The target is an ArnR1-like winged helix-turn-helix domain-containing protein from Chlamydiota.

Target sequence: MSHKAHTADERFIICAYQALEALNDKEAPLNFYQVGEKAGITHKGVKAICKLLIQANFIKKISDEEIYLTQNGEQLALRLLDE

Starting minibinder sequence: SRDEKIIEEIENLLKKVVNAPEVDEKELEKIKKEIKKILKKNKVSEIDRNWIKVKAIRFVAKEMGIDIEKLEDYSEDAKEKLEKFFKMLLIALQ

Folding the sequences together gives this model.
Amino acid sequence: MSHKAHTADERFIICAYQALEALNDKEAPLNFYQVGEKAGITHKGVKAICKLLIQANFIKKISDEEIYLTQNGEQLALRLLDE
Amino acid sequence: SRDEKIIEEIENLLKKVVNAPEVDEKELEKIKKEIKKILKKNKVSEIDRNWIKVKAIRFVAKEMGIDIEKLEDYSEDAKEKLEKFFKMLLIALQ
């Protein structure tokens, strides 16, 4: 569960990482609407968050609804969880 | 820490222009160049640049009173102003 102290983009990255841990596959494609729901982000807001995170190279878009977490995204998630 | 000082310096630059009633494109270009100098001087890594990008965009939105997760609910004028800062920051921190 993401912390309320994190921003939405940070919560998204944390939730994406945790979803990969649950799948036991760090390279699995993720549905970004489902990740956003876990992070407490509306379906309208999650597109804006993903656009930012793609431009920052923390996720990469695979399809209309799928992304994968980059190595940078994983490292950010680990840093955020360690805080 | 070093990262906190770099982020603070960038935030101070952004603060000079975000609170102005209109976006001054010349000042925005100047801020972009100053951010690039800060990153080069401090040899900021790719992951740190990417993280700073997110924090800087969050800072600009905060100064404008914009909640990014609710961005679709804001006026087109507010979204356009924020997007100008987004575009500048994406270039400066690439």

All structures and effects on binding described here are computed predictions, and none has been measured.

The first mutant has valine in place of Ile47 and asparagine in place of Leu90, which on this prediction would make binding stronger. The starting design cannot be placed reliably on the target, but the mutant can. Val47, in helix 3, rests against target Gln75, while Asn90, in helix 4, meets target Ala56 and hydrogen-bonds to the backbone of target Gln55. Either substitution could be responsible, and the pair is kept as the working design.

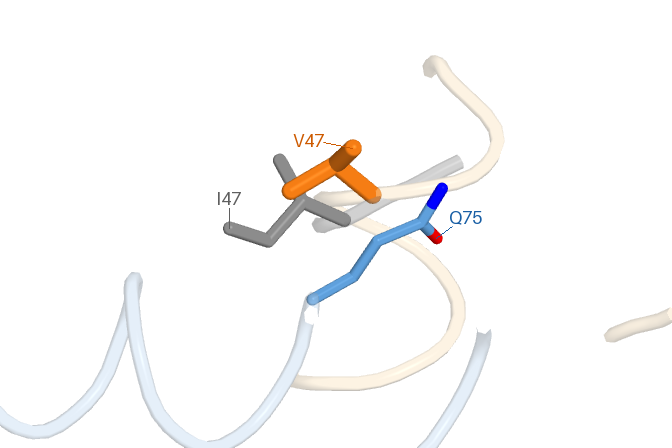
Valine in place of Ile47 beside target Gln75, with the old binder laid onto the new pose (old side chain gray, new one orange, target residues blue). Here and below, any dashes link polar atoms that lie close in one sampled model; some don't hold up in repeat predictions, and the text doesn't count them.

Judged against the working design, the mutant with glutamine in place of Phe86 has a firmer predicted hold. This helix 4 position trades a nonpolar contact with target Leu52 for a hydrogen bond to target Gln55. The pose also shifts: binder Glu46 and Asn50 gain hydrogen bonds to target Asn72 and the backbone of target Ala56, respectively, while Asn50 loses one to target Gln75. The benefit may therefore extend beyond the new amide. Gln86 is carried forward.

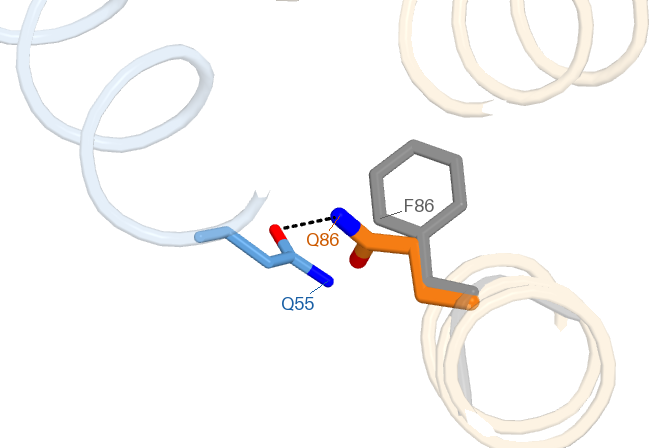
Glutamine in place of Phe86 beside target Gln55, with the old binder laid onto the new pose.

Tyrosine in place of Asp48, together with alanine in place of Ile68, produces far looser predicted binding than the working design shows. Asp48, in helix 3, forms a salt bridge with target Arg79, whereas the binder's loop residue Ile68 only grazes target Ala48. The mutant has no dependable pose and is set aside.

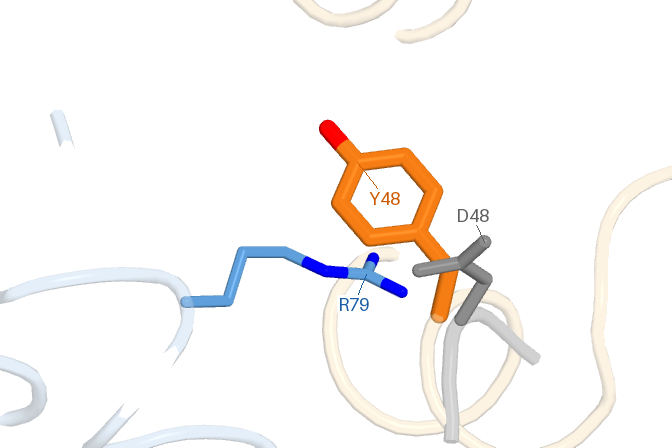
Tyrosine in place of Asp48, shown with target Arg79.

With tyrosine in place of Asp48 alone, the binder is predicted to engage the target far less strongly than the working design does. Its placement is again uncertain, so this substitution is enough to do the damage. A bulky, neutral ring presumably cannot replace a carboxylate opposite target Arg79. Asp48 stays.

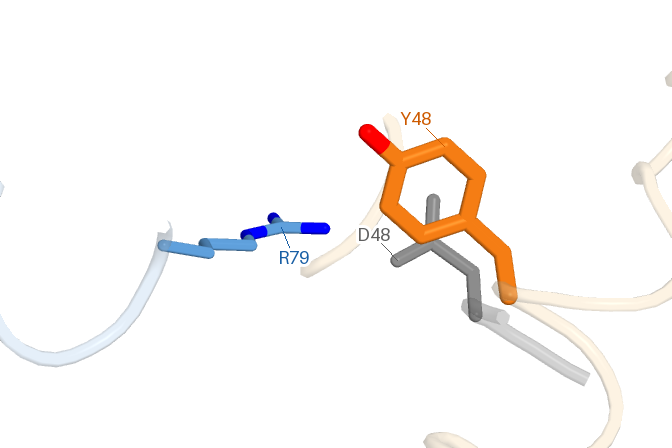
The single substitution of tyrosine in place of Asp48, shown with target Arg79.

The mutant with arginine in place of Glu46 is expected to perform far worse than the working design. The hydrogen bond from this helix 3 position to target Asn72 dwindles to a marginal contact. Binder Trp51 also leaves target Asp9, and binder Gln86 loses its bond to target Gln55, suggesting that the longer, oppositely charged side chain disturbs the wider fit. Glu46 stays.

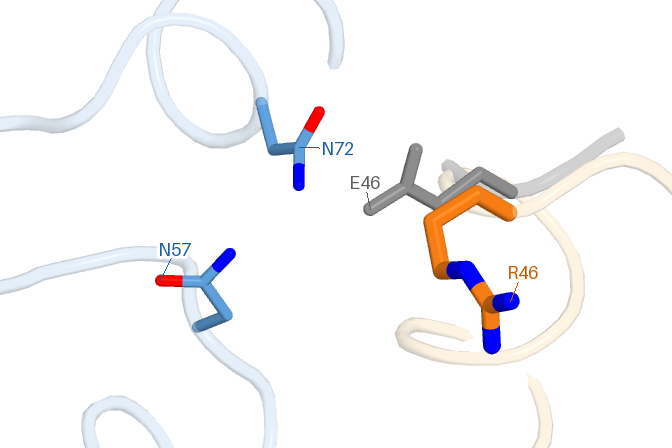
Arginine in place of Glu46, with target Asn57 and Asn72.

With serine in place of Asp48 and threonine in place of Asn50, predicted affinity falls far below that of the working design. The original helix 3 residues supply the salt bridge to target Arg79, the backbone hydrogen bond to target Ala56, and packing against target Ala56 and Phe58. The shorter replacements may not reach these partners, although their effects cannot be separated. No reliable pose emerges, and neither is kept.

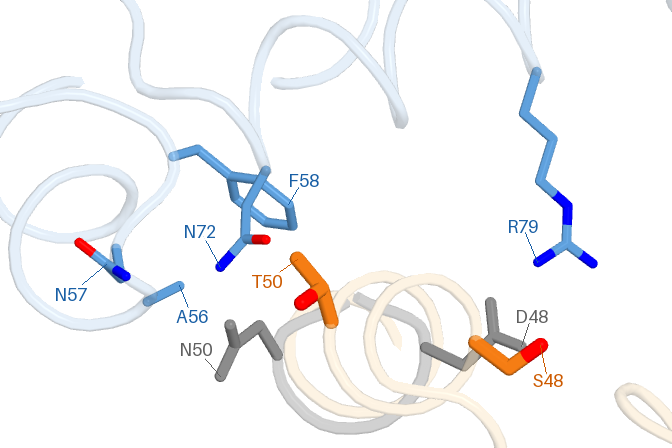
Serine in place of Asp48 and threonine in place of Asn50, with target Ala56, Phe58 and Arg79.

On this prediction, glutamate in place of Ile68 and glycine in place of Asp73 would leave binding about the same. Both original loop residues only skim the target. Glu68 brushes target Gly45 and Ala48, and Gly73 gives up a faint contact with target Lys44. Elsewhere, binder Glu69 gains a salt bridge to target Arg11 while binder Glu46 loses its bond to target Asn72, changes that may offset each other. The working design is unchanged.

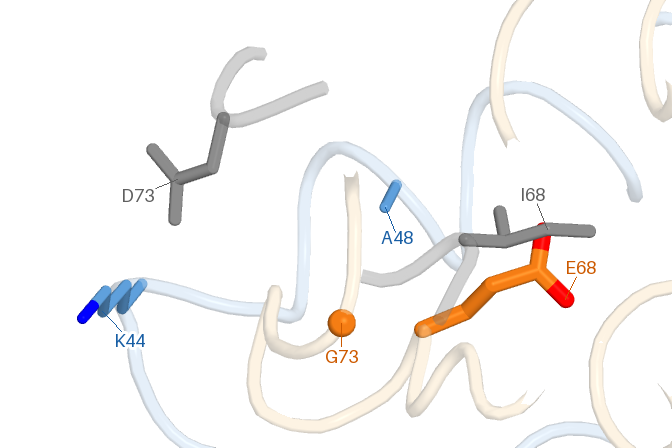
Glutamate in place of Ile68 and glycine in place of Asp73, with target Lys44 and Ala48.

Judged against the working design, the mutant with isoleucine in place of Asn50 and tyrosine in place of Trp51 has a far looser modelled hold. Isoleucine lacks the amide that bonds to the backbone of target Ala56. Tyrosine replaces a larger helix 3 ring lying against target Asp9, Glu10, Phe58 and Leu76. Either change might explain why the mutant cannot be positioned with confidence, and both are dropped.

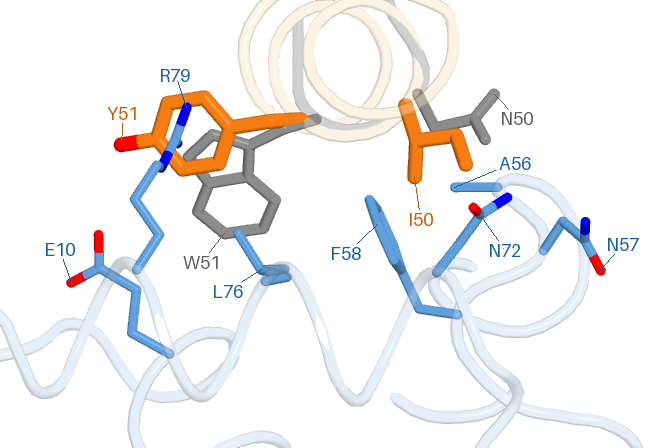
Isoleucine in place of Asn50 and tyrosine in place of Trp51, laid onto the earlier design's pose, with target Glu10, Ala56, Phe58 and Leu76.

Leucine in place of Asp3, together with isoleucine in place of Trp51, produces far tighter predicted binding. In helix 1, Leu3 gives up a salt bridge to target Arg79 and finds no lasting contact. Ile51 keeps only target Leu76 among the tryptophan's partners, while binder Arg58 and Glu69 newly meet target Thr7 and Ala8, respectively. A compact aliphatic side chain may let helix 3 seat better, but neither substitution is tested alone. Both enter the working design.

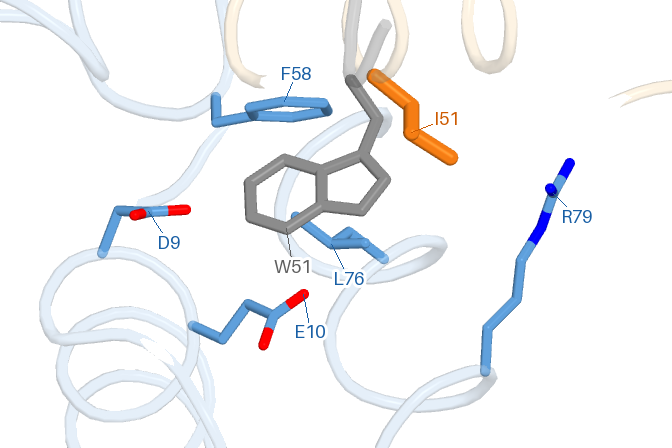
Isoleucine in place of Trp51, with target Asp9, Glu10, Phe58, Leu76 and Arg79.

The mutant with threonine in place of Glu46 and alanine in place of Asp48 is predicted to engage the target far less strongly than the working design. Thr46 scarcely reaches target Asn72, and Ala48 cannot pair with target Arg79. With binder Asp3 already replaced, that arginine has lost both of its acidic partners, which probably contributes. Neither substitution is kept.

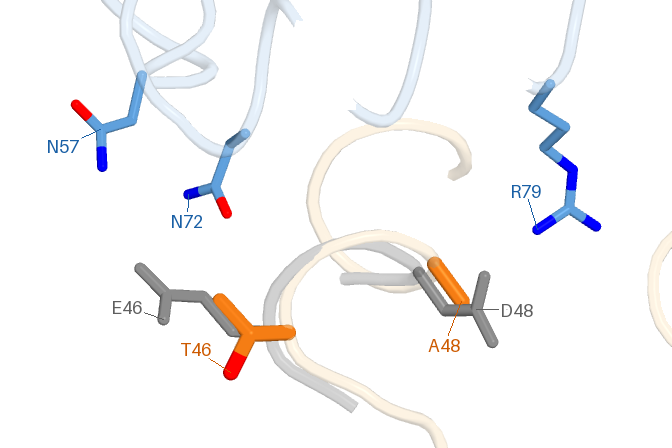
Threonine in place of Glu46 and alanine in place of Asp48, with target Asn57, Asn72 and Arg79.

The mutant with glutamate in place of Ile51 is expected to perform far worse than the working design. Glu51 forms a salt bridge with target Arg79, but it loses the packing against target Leu76 and brings a negative charge close to target Glu10. Repulsion and lost hydrophobic contact apparently outweigh the new ion pair. Ile51 stays.

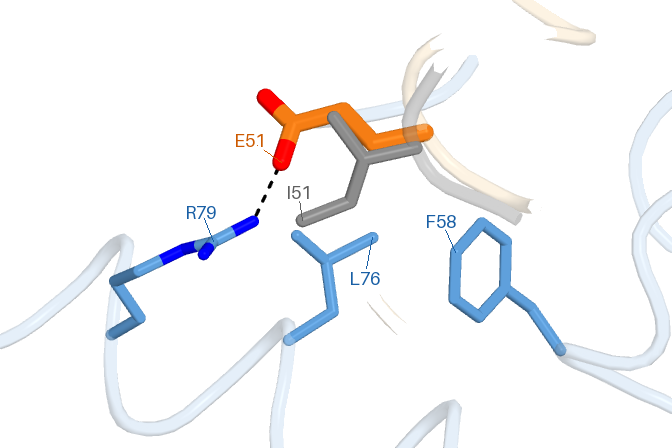
Glutamate in place of Ile51, with target Phe58, Leu76 and Arg79.

With methionine in place of Val54 and lysine in place of Glu69, computed affinity falls sharply. In helix 3, Met54 retains valine's contacts with target Leu52 and Phe58 and also reaches target Asp9, but binder Lys53 comes away from target Ala56. In the loop, Lys69 keeps target Ile49 and loses target Ala8. Added bulk or reversed charge could be at fault, and the working design stands.

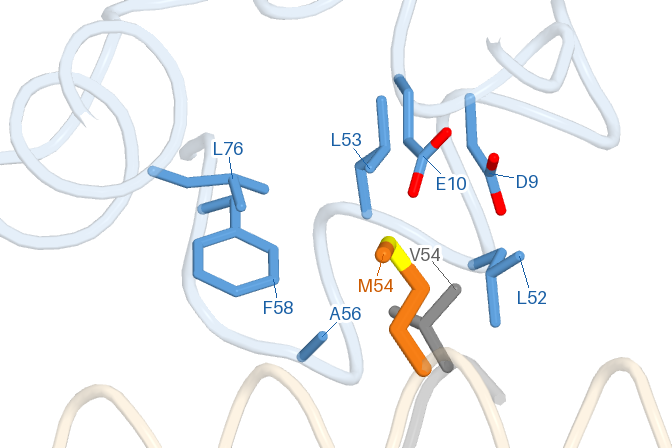
Methionine in place of Val54, with target Asp9, Leu52, Ala56 and Phe58.

On this prediction, methionine in place of Val54 with histidine in place of Asn90 would make binding far weaker. Position 90 only brushes target Gln55 before and after. Met54 adds contacts with target Asp9 and Leu76, yet binder Val47 loses target Gln75. Two poor results with methionine suggest crowding, although neither isolates it. The pair is discarded.

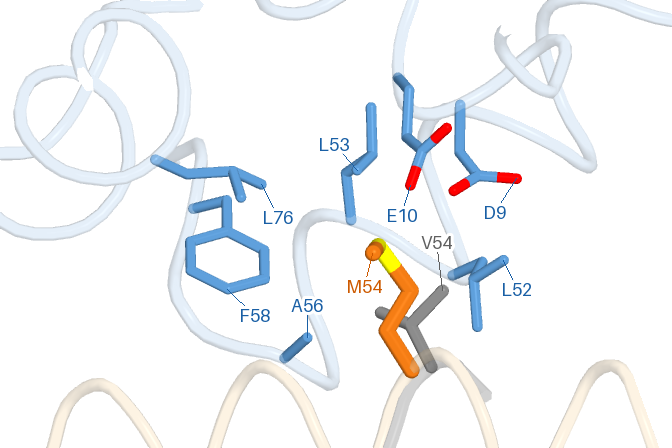
Methionine in place of Val54, with target Asp9, Leu52, Phe58 and Leu76.

Judged against the working design, the mutant with phenylalanine in place of Glu46 and threonine in place of Ile51 has a much looser predicted hold. Phe46 loses the hydrogen bond to target Asn72 and settles against nothing else on the target. The smaller, more polar Thr51 only grazes target Phe58 and Leu76, and binder Val47 again leaves target Gln75. Both polar and nonpolar losses may matter, and neither substitution is retained.

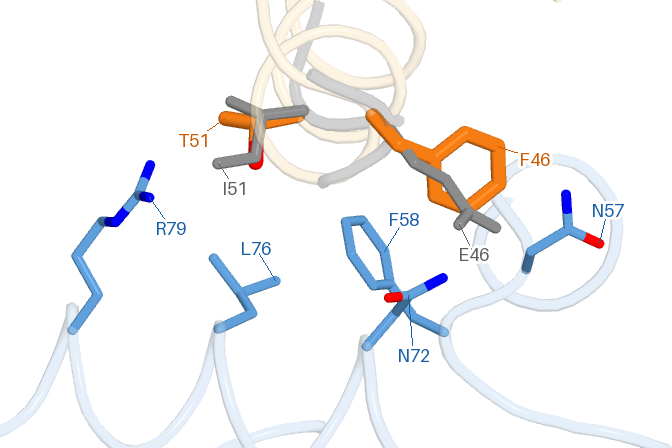
Phenylalanine in place of Glu46 and threonine in place of Ile51, with target Phe58, Asn72 and Leu76.

Leucine in place of Asn50, together with arginine in place of Gln86, produces looser modelled binding. Leu50 still lies against target Ala56 and Phe58 and adds target Asn72, but it forfeits the backbone hydrogen bond. Arg86 hydrogen-bonds to target Gln55 while placing a positive charge near target Lys51. The missing bond or the repulsion could explain the decline, and the working design is unchanged.

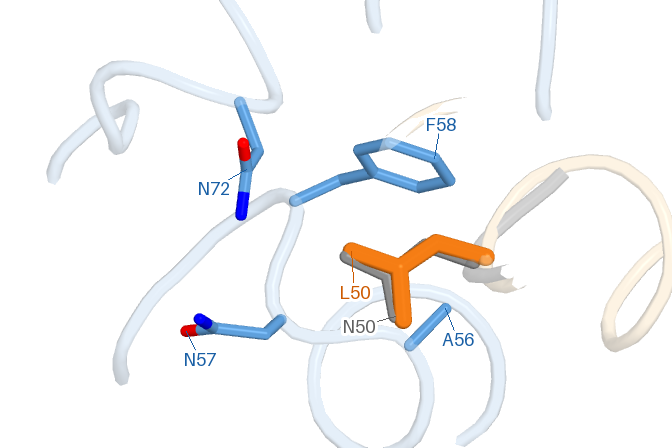
Leucine in place of Asn50, with target Ala56, Asn57, Phe58 and Asn72.

The mutant with asparagine in place of Glu46 and methionine in place of Glu69 is predicted to engage the target far less strongly than the working design. The shorter, neutral Asn46 makes only glancing contact with target Asn72. Met69 keeps target Ile49 and exchanges target Ala8 for target Ile41 and Gly45. This packing seems not to compensate for the removal of the carboxylates, and the pair is dropped.

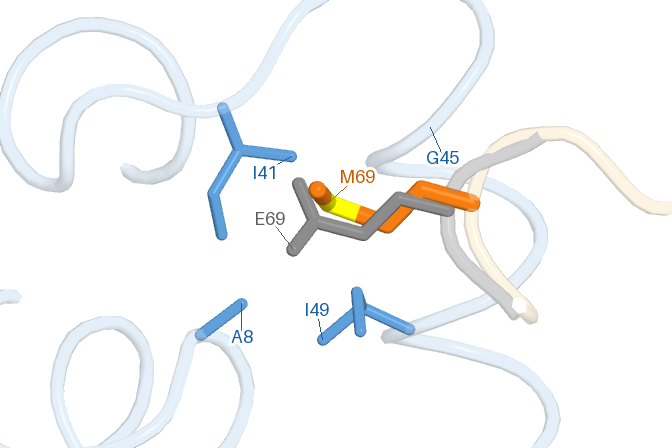
Methionine in place of Glu69, with target Ala8, Ile41, Gly45 and Ile49.

The mutant with tyrosine in place of Ile57 is expected to perform about on par with the working design. Either side chain at this helix 3 position rests on target Leu52, suggesting room for a ring. New packing of binder Ile68 against target Ile49, and of binder Gln86 against target Gln55, brings no clear advantage. Ile57 stays.

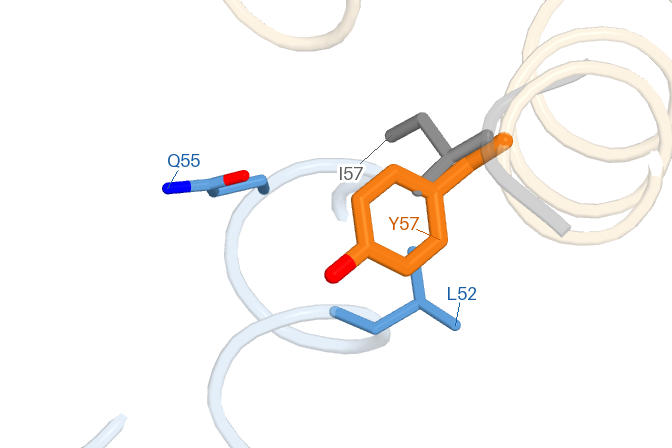
Tyrosine in place of Ile57, with target Leu52 and Gln55.

The best design overall differs from the start by Leu3, Val47, Ile51, Gln86 and Asn90. It has a confidently modelled interface and far better predicted binding than the starting design.

Final sequence: SRLEKIIEEIENLLKKVVNAPEVDEKELEKIKKEIKKILKKNKVSEVDRNIIKVKAIRFVAKEMGIDIEKLEDYSEDAKEKLEKFQKMLNIALQ

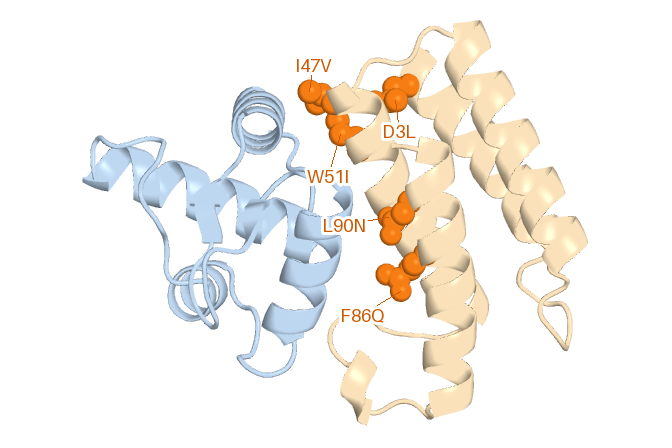
The whole final complex, with the target pale blue, the binder pale orange and the side chains that differ from the start as orange spheres.

The predictions favor a binder whose helix 3 presents compact hydrophobic side chains: Val47 against target Asn72 and Gln75, Ile51 against target Leu76, and Val54 against target Leu52 and Phe58. Position 57 accepts isoleucine or tyrosine. Around this patch they favor matched polar groups, most clearly Asp48 opposite target Arg79, Gln86 opposite target Gln55, and Glu46 near target Asn72, although one mutant loses that last hydrogen bond at no net cost. Asn50, bonded to the backbone of target Ala56, also appears preferred, on the evidence of paired substitutions only. Binder Lys55 and Arg58 complement target Glu10 and Asp9 in the model but are never varied.

The predictions argue against removing the acids at binder positions 46 and 48 or putting an acid at 51 near target Glu10. Less certainly, they disfavor extra bulk at 51 and 54 and a positive charge at 86 near target Lys51.